Biochemist: How does an antibody cover a surface where charged side chains lie among histidines and exposed hydrophobic groups? That is the problem posed by this leucine-rich repeat from a flowering plant (Mesangiospermae).

The target sequence is: MLGSSSERDLMWNNITGSIPTEIGNIASLELLLLNGNQFSGSLPDEIGLLTKLKRLQVDENQLSGPIPISFANLTSVRHLHLNNNSFSGQIPSELSKLPNILHLLLDNNNFTGYLPPEFSNISSLRILYVPLIISNNFILYFWKL

The starting antibody Fv is: VH: QVQLVQSGAEVKKPGSSVKVSCKASGGTYRYDVISWVRQAPGQGLEWMGWIFLTNGIANYAQKFQGRVIITADESSNTAYMELNSLKSEDTAVYYCAKFNLQNLLTPRVSPERFRIIWGQGTMVTVSS VL: DIVLTQTPLSLPVSLGDQASISCRSSQSLDYDDEYSALHWYLQKPGQSPKLLIYKASNRASGVPDRFSGSGSGTDFTLKISRVEAEDLGVYFCSQLDELGIWTFGAGTKLELK

In silico complex, binder last:
């Protein structure tokens, strides 16, 4: 394990199991690319410790549980690709405070509740994919305010 | 193997409309789009718009907004492009192309996953 | 609006020559520090375009290794190390962004001297 590594790229493999909490110990991490695997269990809260993280891609897995509120601490993040999993609960409104977020992909999950109205105020956002209803539909939200 | 088969050539009068079809073979995935591009004789390629095959949400190039209507029939895996109020300047080969929008967003996509598949083209001639 | 400028517009060659085609963008095509949204296609006479190079430097499936792409930001190059007869035709660059908005260069005709 390279402690100074800024990247973890494991895209499109047949990796199973959970994402280890120790991922949060890699403070230099800028890219975490885990999409297209069979990861399961919940997202560790410890990902929120990765203040240099620019891109988190965990789409196309079997992840479940809520989006951790600690993801609001990802001050460098530009890309959150969480789509095509089994995430549940309320999408946290705190994600609206991410200062650099460009792409937020949340569709094709099991979220409940409402789309946080605060998301309409995210001036940095270029792409937002969310379900409005429990269905396979999604909304492309391209915004110029 | 994915193929796009377009409807046949058409000759149209100015002021009329044309509707070109594009049938995709193979599976359709959540973020697949059919994009429409035209090429006037001896000229380059000009993007017109795209549609998601799975939900029918479309995005149009500004030049064509209000004149072009792109639709999809998911059950037949077919997209349609209708161009209204035809002028002689609309004489062109009209292509459809299929690609996955999520692969545009994803870094380091392998050649096996990053595909842009083009239809054979449909000649539309607008003459009086 | 993004403008793509290809040079040259016509490139006469002999078989076996090295060929080089330039594509310049009016704006940076680097999306994030991870990729450039610049792609190359070959259109042979009477055929639809076919993808050669995606995201600046990646060969599409089935494309021979004599084709290579390079560049970042606003300046991109397609090279053919040894031109073969099947390579003749019109080469386009394009920008295809994360929203699926598509812009094309005017093309470069690769033809025999």
């Amino acid at each position: 394990m390279l402690g100074s590594s800024s990247e973890r790229d494991l895209m499109w493999n047949n990796i199973t199991g959970s994402i280890p909490t120790e991922i949060g110990n890699i403070a230099s991490l800028e890219l975490l690319l885990l999409n297209g695997n069979q990861f399961s269990g919940s997202l560790p809260d410890e990902i929120g410790l990765l203040t240099k993280l620019k891109r988190l891609q965990v789409d196309e897995n079997q992840l479940s549980g809520p989006i951790p509120i600690s993801f609001a601490n990802l001050t460098s993040v530009r890309h959150l690709h969480l789509n095509n999993n089994s995430f549940s609960g309320q999408i946290p409104s705190e994600l609206s405070k991410l200062p650099n977020i460009l792409h937020l992909l949340l569709d094709n999950n099991n979220f409940t509740g409402y789309l946080p109205p605060e998301f309409s105020n995210i001036s940095s956002l270029r792409i937002l994919y969310v379900p409005l209803i429990i269905s396979n539909n999604f909304i492309l939200y391209f915004w110029k305010l | 193997q994915v193929q796009l088969v377009q409807s046949g050539a058409e000759v149209k009068k100015p002021g009329s409309s044309v509707k070109v079809s594009c049938k995709a073979s193979g599976g359709t995935y959540r973020y697949d789009v059919i994009s429409w591009v035209r090429q006037a004789p001896g000229q380059g390629l000009e993007w017109m718009g795209w549609i998601f095959l799975t939900n029918g949400i479309a995005n149009y190039a500004q030049k064509f907004q209000g004149r072009v209507i792109i639709t999809a029939d998911e059950s037949s895996n077919t997209a349609y492009m209708e161009l209204n109020s035809l002028k002689s300047e609309d004489t062109a080969v009209y292509y459809c192309a299929k690609f996955n929008l999520q692969n545009l967003l994803t870094p380091r996509v392998s050649p096996e996953r990053f595909r842009i598949i083009w239809g054979q083209g449909t000649m539309v001639t607008v003459s009086s | 609006d993004i403008v793509l400028t290809q040079t040259p517009l016509s490139l006469p060659v002999s078989l076996g020559d090295q060929a080089s085609i330039s594509c310049r963008s009016s704006q940076s095509l680097d999306y994030d520090d991870e990729y450039s949204a610049l792609h190359w296609y070959l259109q042979k006479p009477g055929q639809s375009p076919k993808l050669l190079i995606y995201k600046a430097s990646n060969r599409a499936s089935g494309v021979p290794d004599r084709f290579s792409g390079s560049g970042s930001g606003t300046d991109f190059t397609l090279k053919i190390s040894r031109v073969e007869a099947e390579d003749l035709g019109v080469y386009f660059c394009s920008q295809l962004d994360e929203l699926g908005i598509w812009t094309f260069g005017a093309g470069t005709k690769l033809e025999l001297k």

Structural biologist: It has to pair charges and cover greasy patches without stranding polar groups away from water. All structures and binding changes here are computed, not measured. Numbering is sequential along each chain, and the baseline is the best design so far.

Biochemist: Take heavy-chain p.Gln102Leu, in CDR-H3. Does predicted binding drop?

Structural biologist: No, it climbs. Glutamine hydrogen-bonds to target Asp59 and Asn83, whereas leucine only grazes them and target Glu60, His81 and Leu105. Heavy-chain Thr106 and Val109 leave target Trp12, and light-chain Glu34 escapes the like charge of target Glu7. Perhaps those hydrogen bonds scarcely repay the cost of shedding water. Leucine enters the baseline.

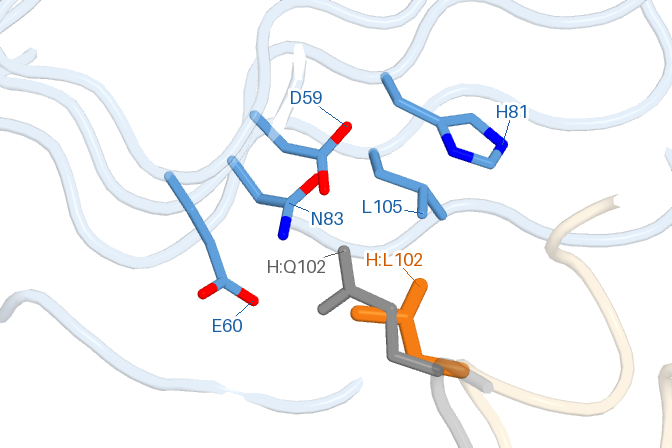
Heavy-chain p.Gln102Leu near target Asp59, His81 and Asn83, with the old side chain gray, the new one orange and target residues blue. These views use one predicted model apiece and draw its polar contacts as dashes; only those that persist from model to model count as bonds in the text.

Biochemist: Is heavy-chain p.Phe52Lys, in CDR-H2, predicted to bind more strongly?

Structural biologist: No, it appears comparable. Phenylalanine rests against target Leu140, lysine finds no lasting partner, and light-chain Tyr31 loses target His103. These contacts seem dispensable, but the baseline keeps phenylalanine.

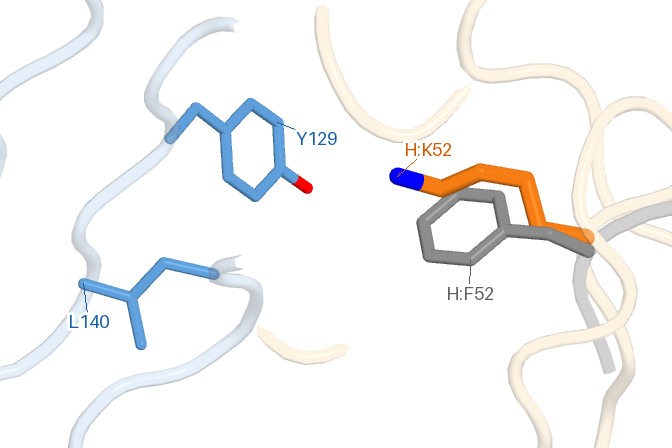
Heavy-chain p.Phe52Lys with target Tyr129 and Leu140.

Biochemist: Is a design combining heavy-chain p.Ile57Val, p.Arg108Lys and p.Arg113Tyr with light-chain p.Glu98His stronger or weaker than the baseline?

Structural biologist: Far weaker in the prediction, with no reliable placement on the target. In the baseline, heavy-chain Ile57 meets target Leu140, heavy-chain Arg113 lies on target Trp12, and salt bridges join heavy-chain Arg108 to target Glu7 and Asp9, and light-chain Glu98 to target Arg126. Disturbing both charged sites may be costly, though no single substitution can be blamed.

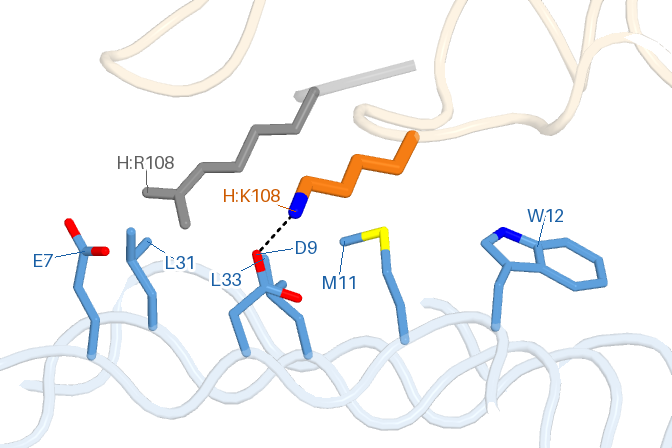
Heavy-chain p.Arg108Lys with target Glu7, Asp9 and Met11.

Biochemist: How would heavy-chain p.Phe52Leu, p.Asn55Trp, p.Arg108His and p.Arg113Met change engagement?

Structural biologist: They sharply weaken predicted engagement. On the heavy chain, Leu52 loses target Leu140, Trp55 merely brushes target Asp107, and Met113 preserves contact with target Trp12. Heavy-chain His108, shorter than arginine and mostly neutral, forms no salt bridge to target Glu7 or Asp9. That is a plausible cause, though not an isolated one.

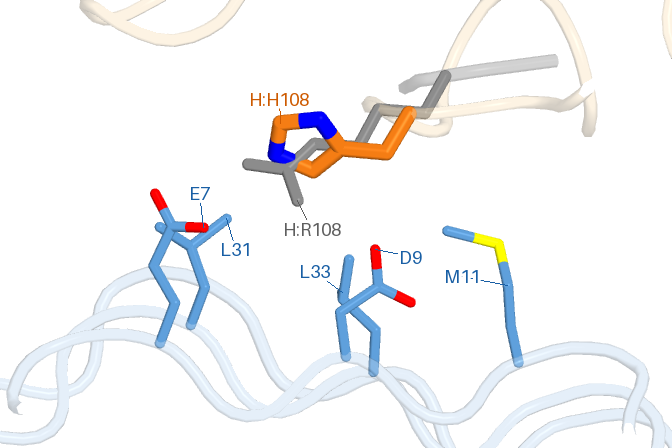
Heavy-chain p.Arg108His with target Glu7, Asp9, Met11 and Leu33.

Biochemist: Do heavy-chain p.Leu101Arg and p.Leu105Asn with light-chain p.Asp32Thr and p.Glu98Phe make a better binder?

Structural biologist: No, a much poorer one is predicted, with no dependable bound arrangement. The baseline's light-chain Asp32 and Glu98 pair with target Arg78 and Arg126, while heavy-chain Leu105 lies against target His103 and heavy-chain Leu101 skims target Tyr129. Removing acids and adding arginine probably suits this partly basic surface badly.

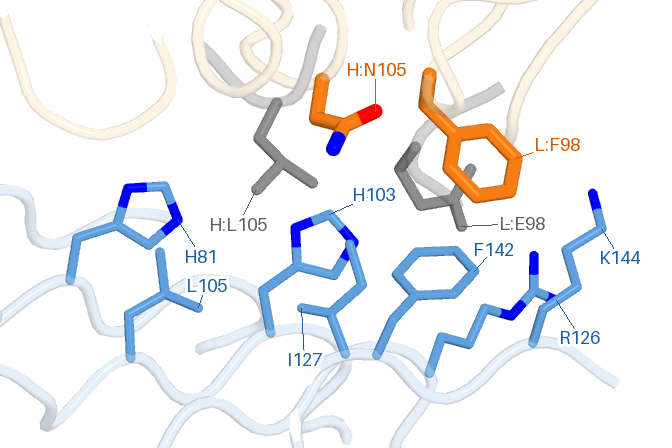
Heavy-chain p.Leu105Asn and light-chain p.Glu98Phe with target His103, Arg126 and Ile127.

Biochemist: With heavy-chain p.Leu101Asn alone, does predicted binding fall?

Structural biologist: No, it rises. Where leucine hardly reaches target Tyr129, asparagine hydrogen-bonds to it, suggesting that a compact amide suits this tyrosine. Heavy-chain Thr106 also gains a hydrogen bond to target Gln57, although heavy-chain Leu105 and light-chain Tyr31 lose target His103. Asparagine joins the baseline.

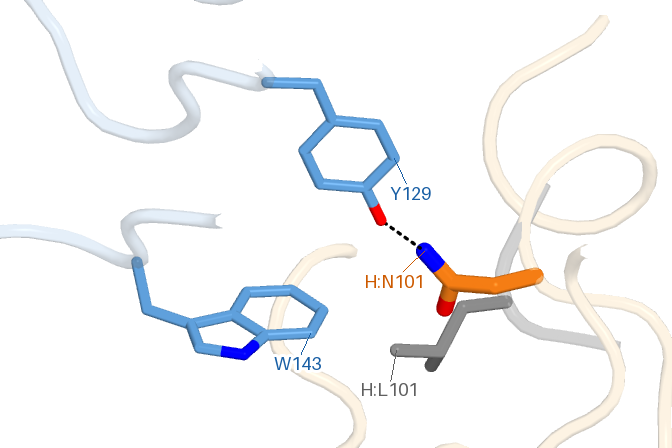
Heavy-chain p.Leu101Asn with target Tyr129 and Trp143.

Biochemist: Are heavy-chain p.Phe52Leu, p.Asn55Asp and p.Arg108Tyr with light-chain p.Asp97Asn predicted to tighten binding?

Structural biologist: No, it appears far weaker, and no trustworthy complex emerges. Of the replaced residues, only heavy-chain Arg108 has firm contacts, its salt bridges to target Glu7 and Asp9. Tyrosine cannot supply that charge, but the other substitutions may contribute too.

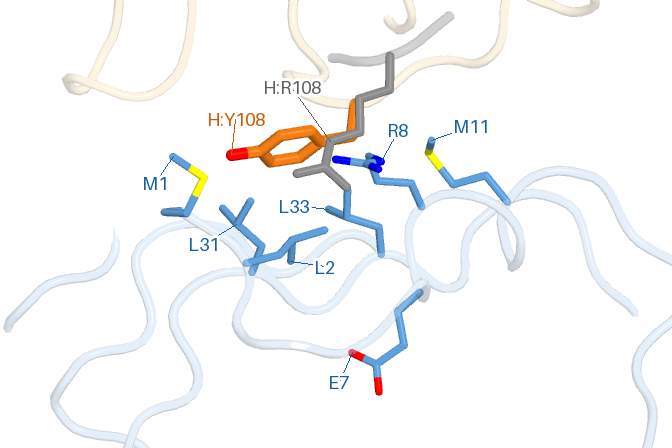
Heavy-chain p.Arg108Tyr with target Glu7, Met11 and Leu31.

Biochemist: Stronger or weaker with heavy-chain p.Arg30Tyr and p.Leu105Ser plus light-chain p.Asp32Asn and p.Leu99Val?

Structural biologist: Much weaker, by prediction, and the antibody shifts position. Heavy-chain residue 30 trades target Asn108 for Phe138. Heavy-chain Ser105 keeps the backbone hydrogen bond to target Arg55 but loses target Ile127, which light-chain Val99 still touches. Light-chain Asn32 forfeits the salt bridges to target Arg55 and Arg78 and the hydrogen bond to target His79. Lost charge and lost hydrophobic cover could both matter.

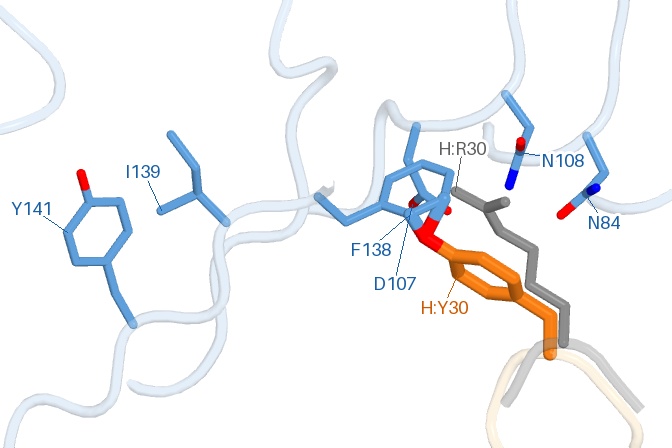
Heavy-chain p.Arg30Tyr with target Asp107, Asn108 and Phe138.

Biochemist: What do heavy-chain p.Arg30Ser and p.Ala58Thr with light-chain p.Tyr35His and p.Glu98Asp do to engagement?

Structural biologist: They strengthen it in the model. Light-chain Asp98, in CDR-L3, retains glutamate's salt bridge to target Arg126 and its packing against target His103 and Ile127, while adding a hydrogen bond to that histidine. Heavy-chain Ser30 gives up target Asn108, which heavy-chain Tyr31 now hydrogen-bonds. Heavy-chain residue 58 stays clear of the target, and light-chain residue 35 still only grazes target Arg55. The shorter acid may fit better, but credit belongs to the set, and all four enter the baseline.

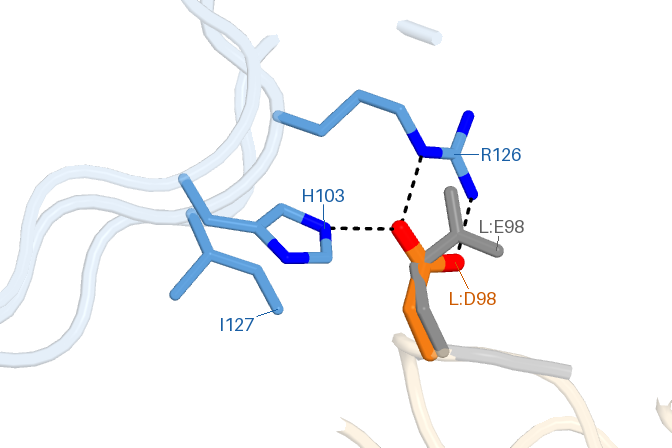
Light-chain p.Glu98Asp with target His103, Arg126 and Ile127.

Biochemist: Next door, does light-chain p.Asp97Gln give a better binder?

Structural biologist: No, a far poorer one is predicted. Aspartate only skirts target Arg126, and glutamine has no persistent contact. Heavy-chain Tyr31 loses target Asn108, and heavy-chain Phe52 and Ile57 leave target Leu140. Such distant effects suggest that the aspartate helps position the loops.

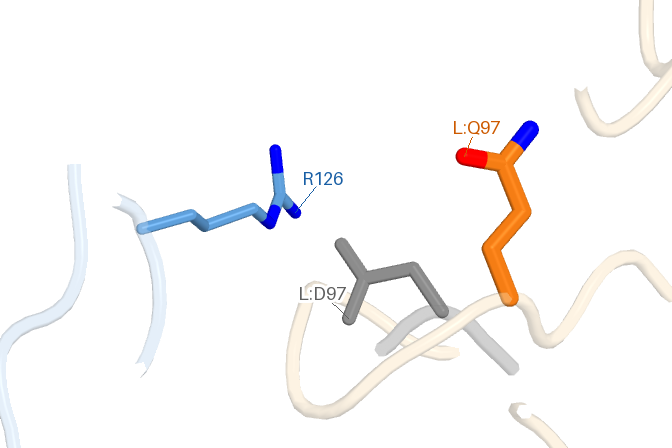
Light-chain p.Asp97Gln with target Arg126.

Biochemist: And with light-chain p.Asp97Glu, does predicted binding drop?

Structural biologist: Yes, though less than with glutamine. The longer acid gains a salt bridge to target Arg126, yet heavy-chain Tyr31 again loses its hydrogen bond to target Asn108. I infer that both charge and short reach matter here, so an added salt bridge need not help. Aspartate stays.

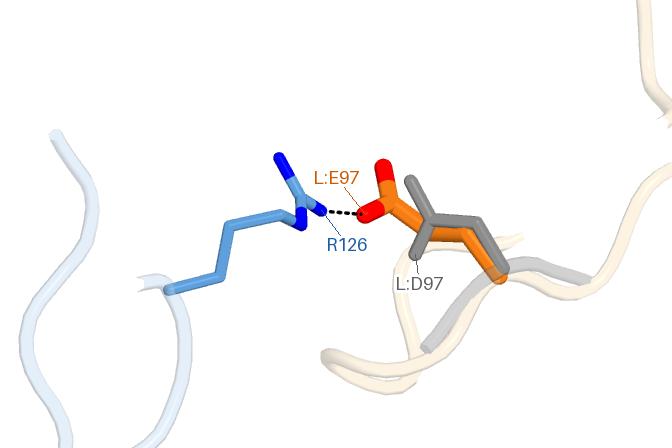
Light-chain p.Asp97Glu with target Arg126.

Biochemist: Is heavy-chain p.Ser110Met, in CDR-H3, expected to bind more strongly?

Structural biologist: No, it appears to bind much more weakly. Neither residue holds a target contact, so direct interactions cannot explain it. Heavy-chain Trp50 and light-chain Leu99 lose target Phe142, and light-chain Glu34 loses target Leu31, possibly because methionine's bulk distorts the loop.

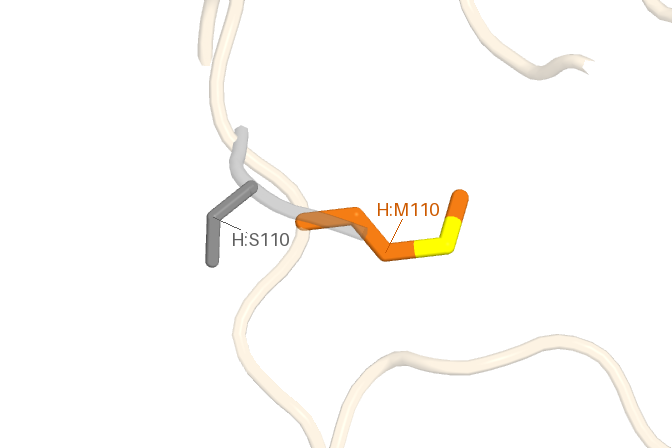
Heavy-chain p.Ser110Met, with no target residue close enough to draw.

Biochemist: Is heavy-chain p.Leu105Val stronger or weaker than the baseline?

Structural biologist: Weaker, as computed. The backbone hydrogen bond to target Arg55 survives, but the side chain exchanges target Ile127 for His103. Leucine's extra reach probably provides better hydrophobic packing, and it stays.

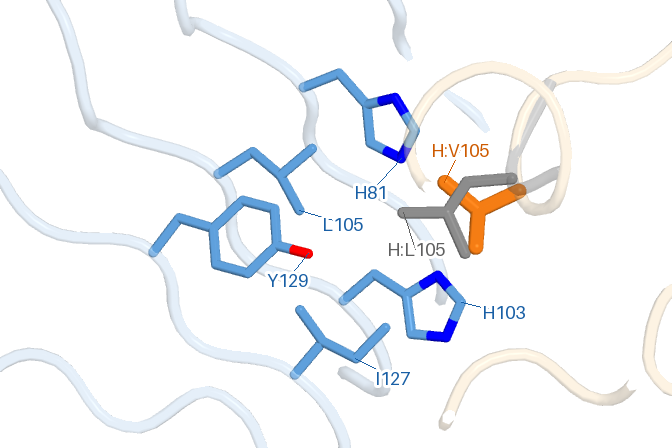
Heavy-chain p.Leu105Val with target His103 and Ile127.

Biochemist: How would heavy-chain p.Val109Asp alter engagement?

Structural biologist: It greatly weakens modelled engagement. Valine sits against target Trp12, whereas aspartate finds no stable partner, and contacts with target Asn108 and Leu140 also disappear. A carboxylate is presumably ill suited to that indole ring and the nearby acidic patch.

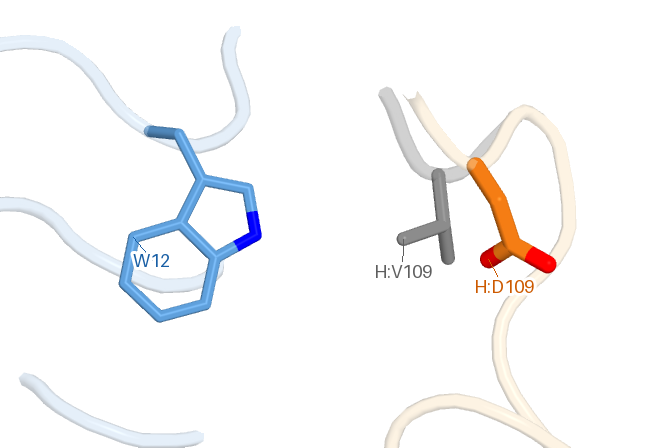
Heavy-chain p.Val109Asp with target Trp12.

Biochemist: Does heavy-chain p.Asn55Lys make a better binder?

Structural biologist: No, the two are predicted to be on par. Asparagine lies against target Phe138, while lysine approaches target Asp107 without forming a salt bridge. Heavy-chain Phe52 gains target Tyr129 as it and heavy-chain Ile57 lose target Leu140. These exchanges may cancel, and the baseline is unchanged.

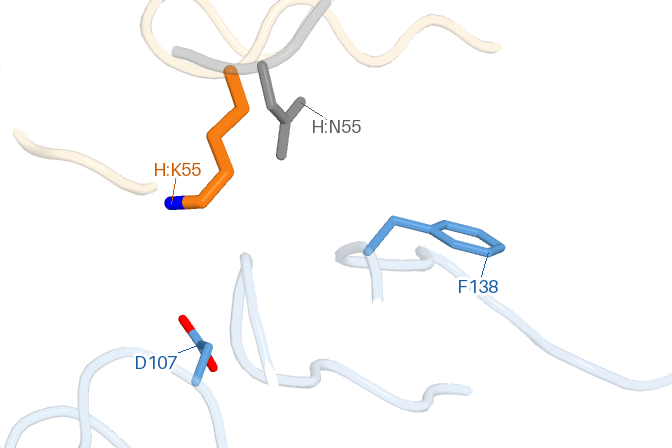
Heavy-chain p.Asn55Lys with target Asp107 and Phe138.

Biochemist: Which design is best overall?

Structural biologist: The one carrying heavy-chain p.Arg30Ser, p.Ala58Thr, p.Leu101Asn and p.Gln102Leu with light-chain p.Tyr35His and p.Glu98Asp. It is predicted to bind far better than the start, with a confidently modelled interface.

Its sequence is: VH: QVQLVQSGAEVKKPGSSVKVSCKASGGTYSYDVISWVRQAPGQGLEWMGWIFLTNGITNYAQKFQGRVIITADESSNTAYMELNSLKSEDTAVYYCAKFNNLNLLTPRVSPERFRIIWGQGTMVTVSS VL: DIVLTQTPLSLPVSLGDQASISCRSSQSLDYDDEHSALHWYLQKPGQSPKLLIYKASNRASGVPDRFSGSGSGTDFTLKISRVEAEDLGVYFCSQLDDLGIWTFGAGTKLELK

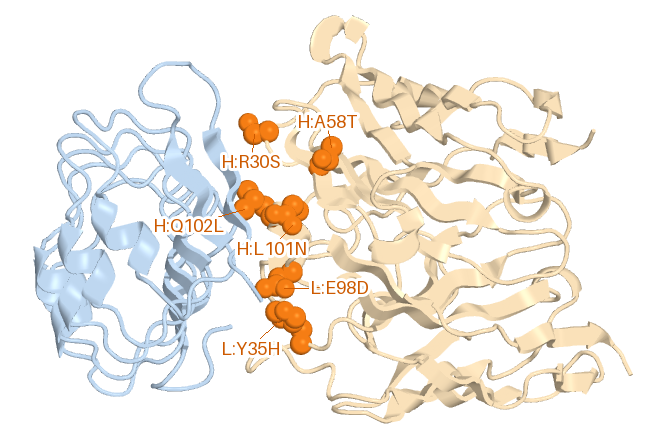
The whole final complex, with the target pale blue, the binder pale orange and side chains that differ from the start as orange spheres.

Biochemist: So what does this target want from a binder?

Structural biologist: The predictions favor complementary charges around a hydrophobic center. Heavy-chain Arg108 pairs with target Glu7 and Asp9, light-chain Asp32 with target Arg55, and light-chain Asp98 with target Arg126, though none is varied alone. On the heavy chain, they favor leucine at 102, leucine at 105 against target Ile127, and nonpolar valine at 109 against target Trp12. Heavy-chain Asn101 supplies a hydrogen bond to target Tyr129, and heavy-chain Tyr31 bonds to target Asn83, Asn84, Asp107 and Asn108.

Heavy-chain 52 and 55 each tolerate lysine without gain. The predictions argue against removing the paired charges, shortening heavy-chain Leu105 or putting an acid at heavy-chain 109. They also favor keeping light-chain Asp97 and a small heavy-chain Ser110, which seem to support the interface while making little or no contact themselves.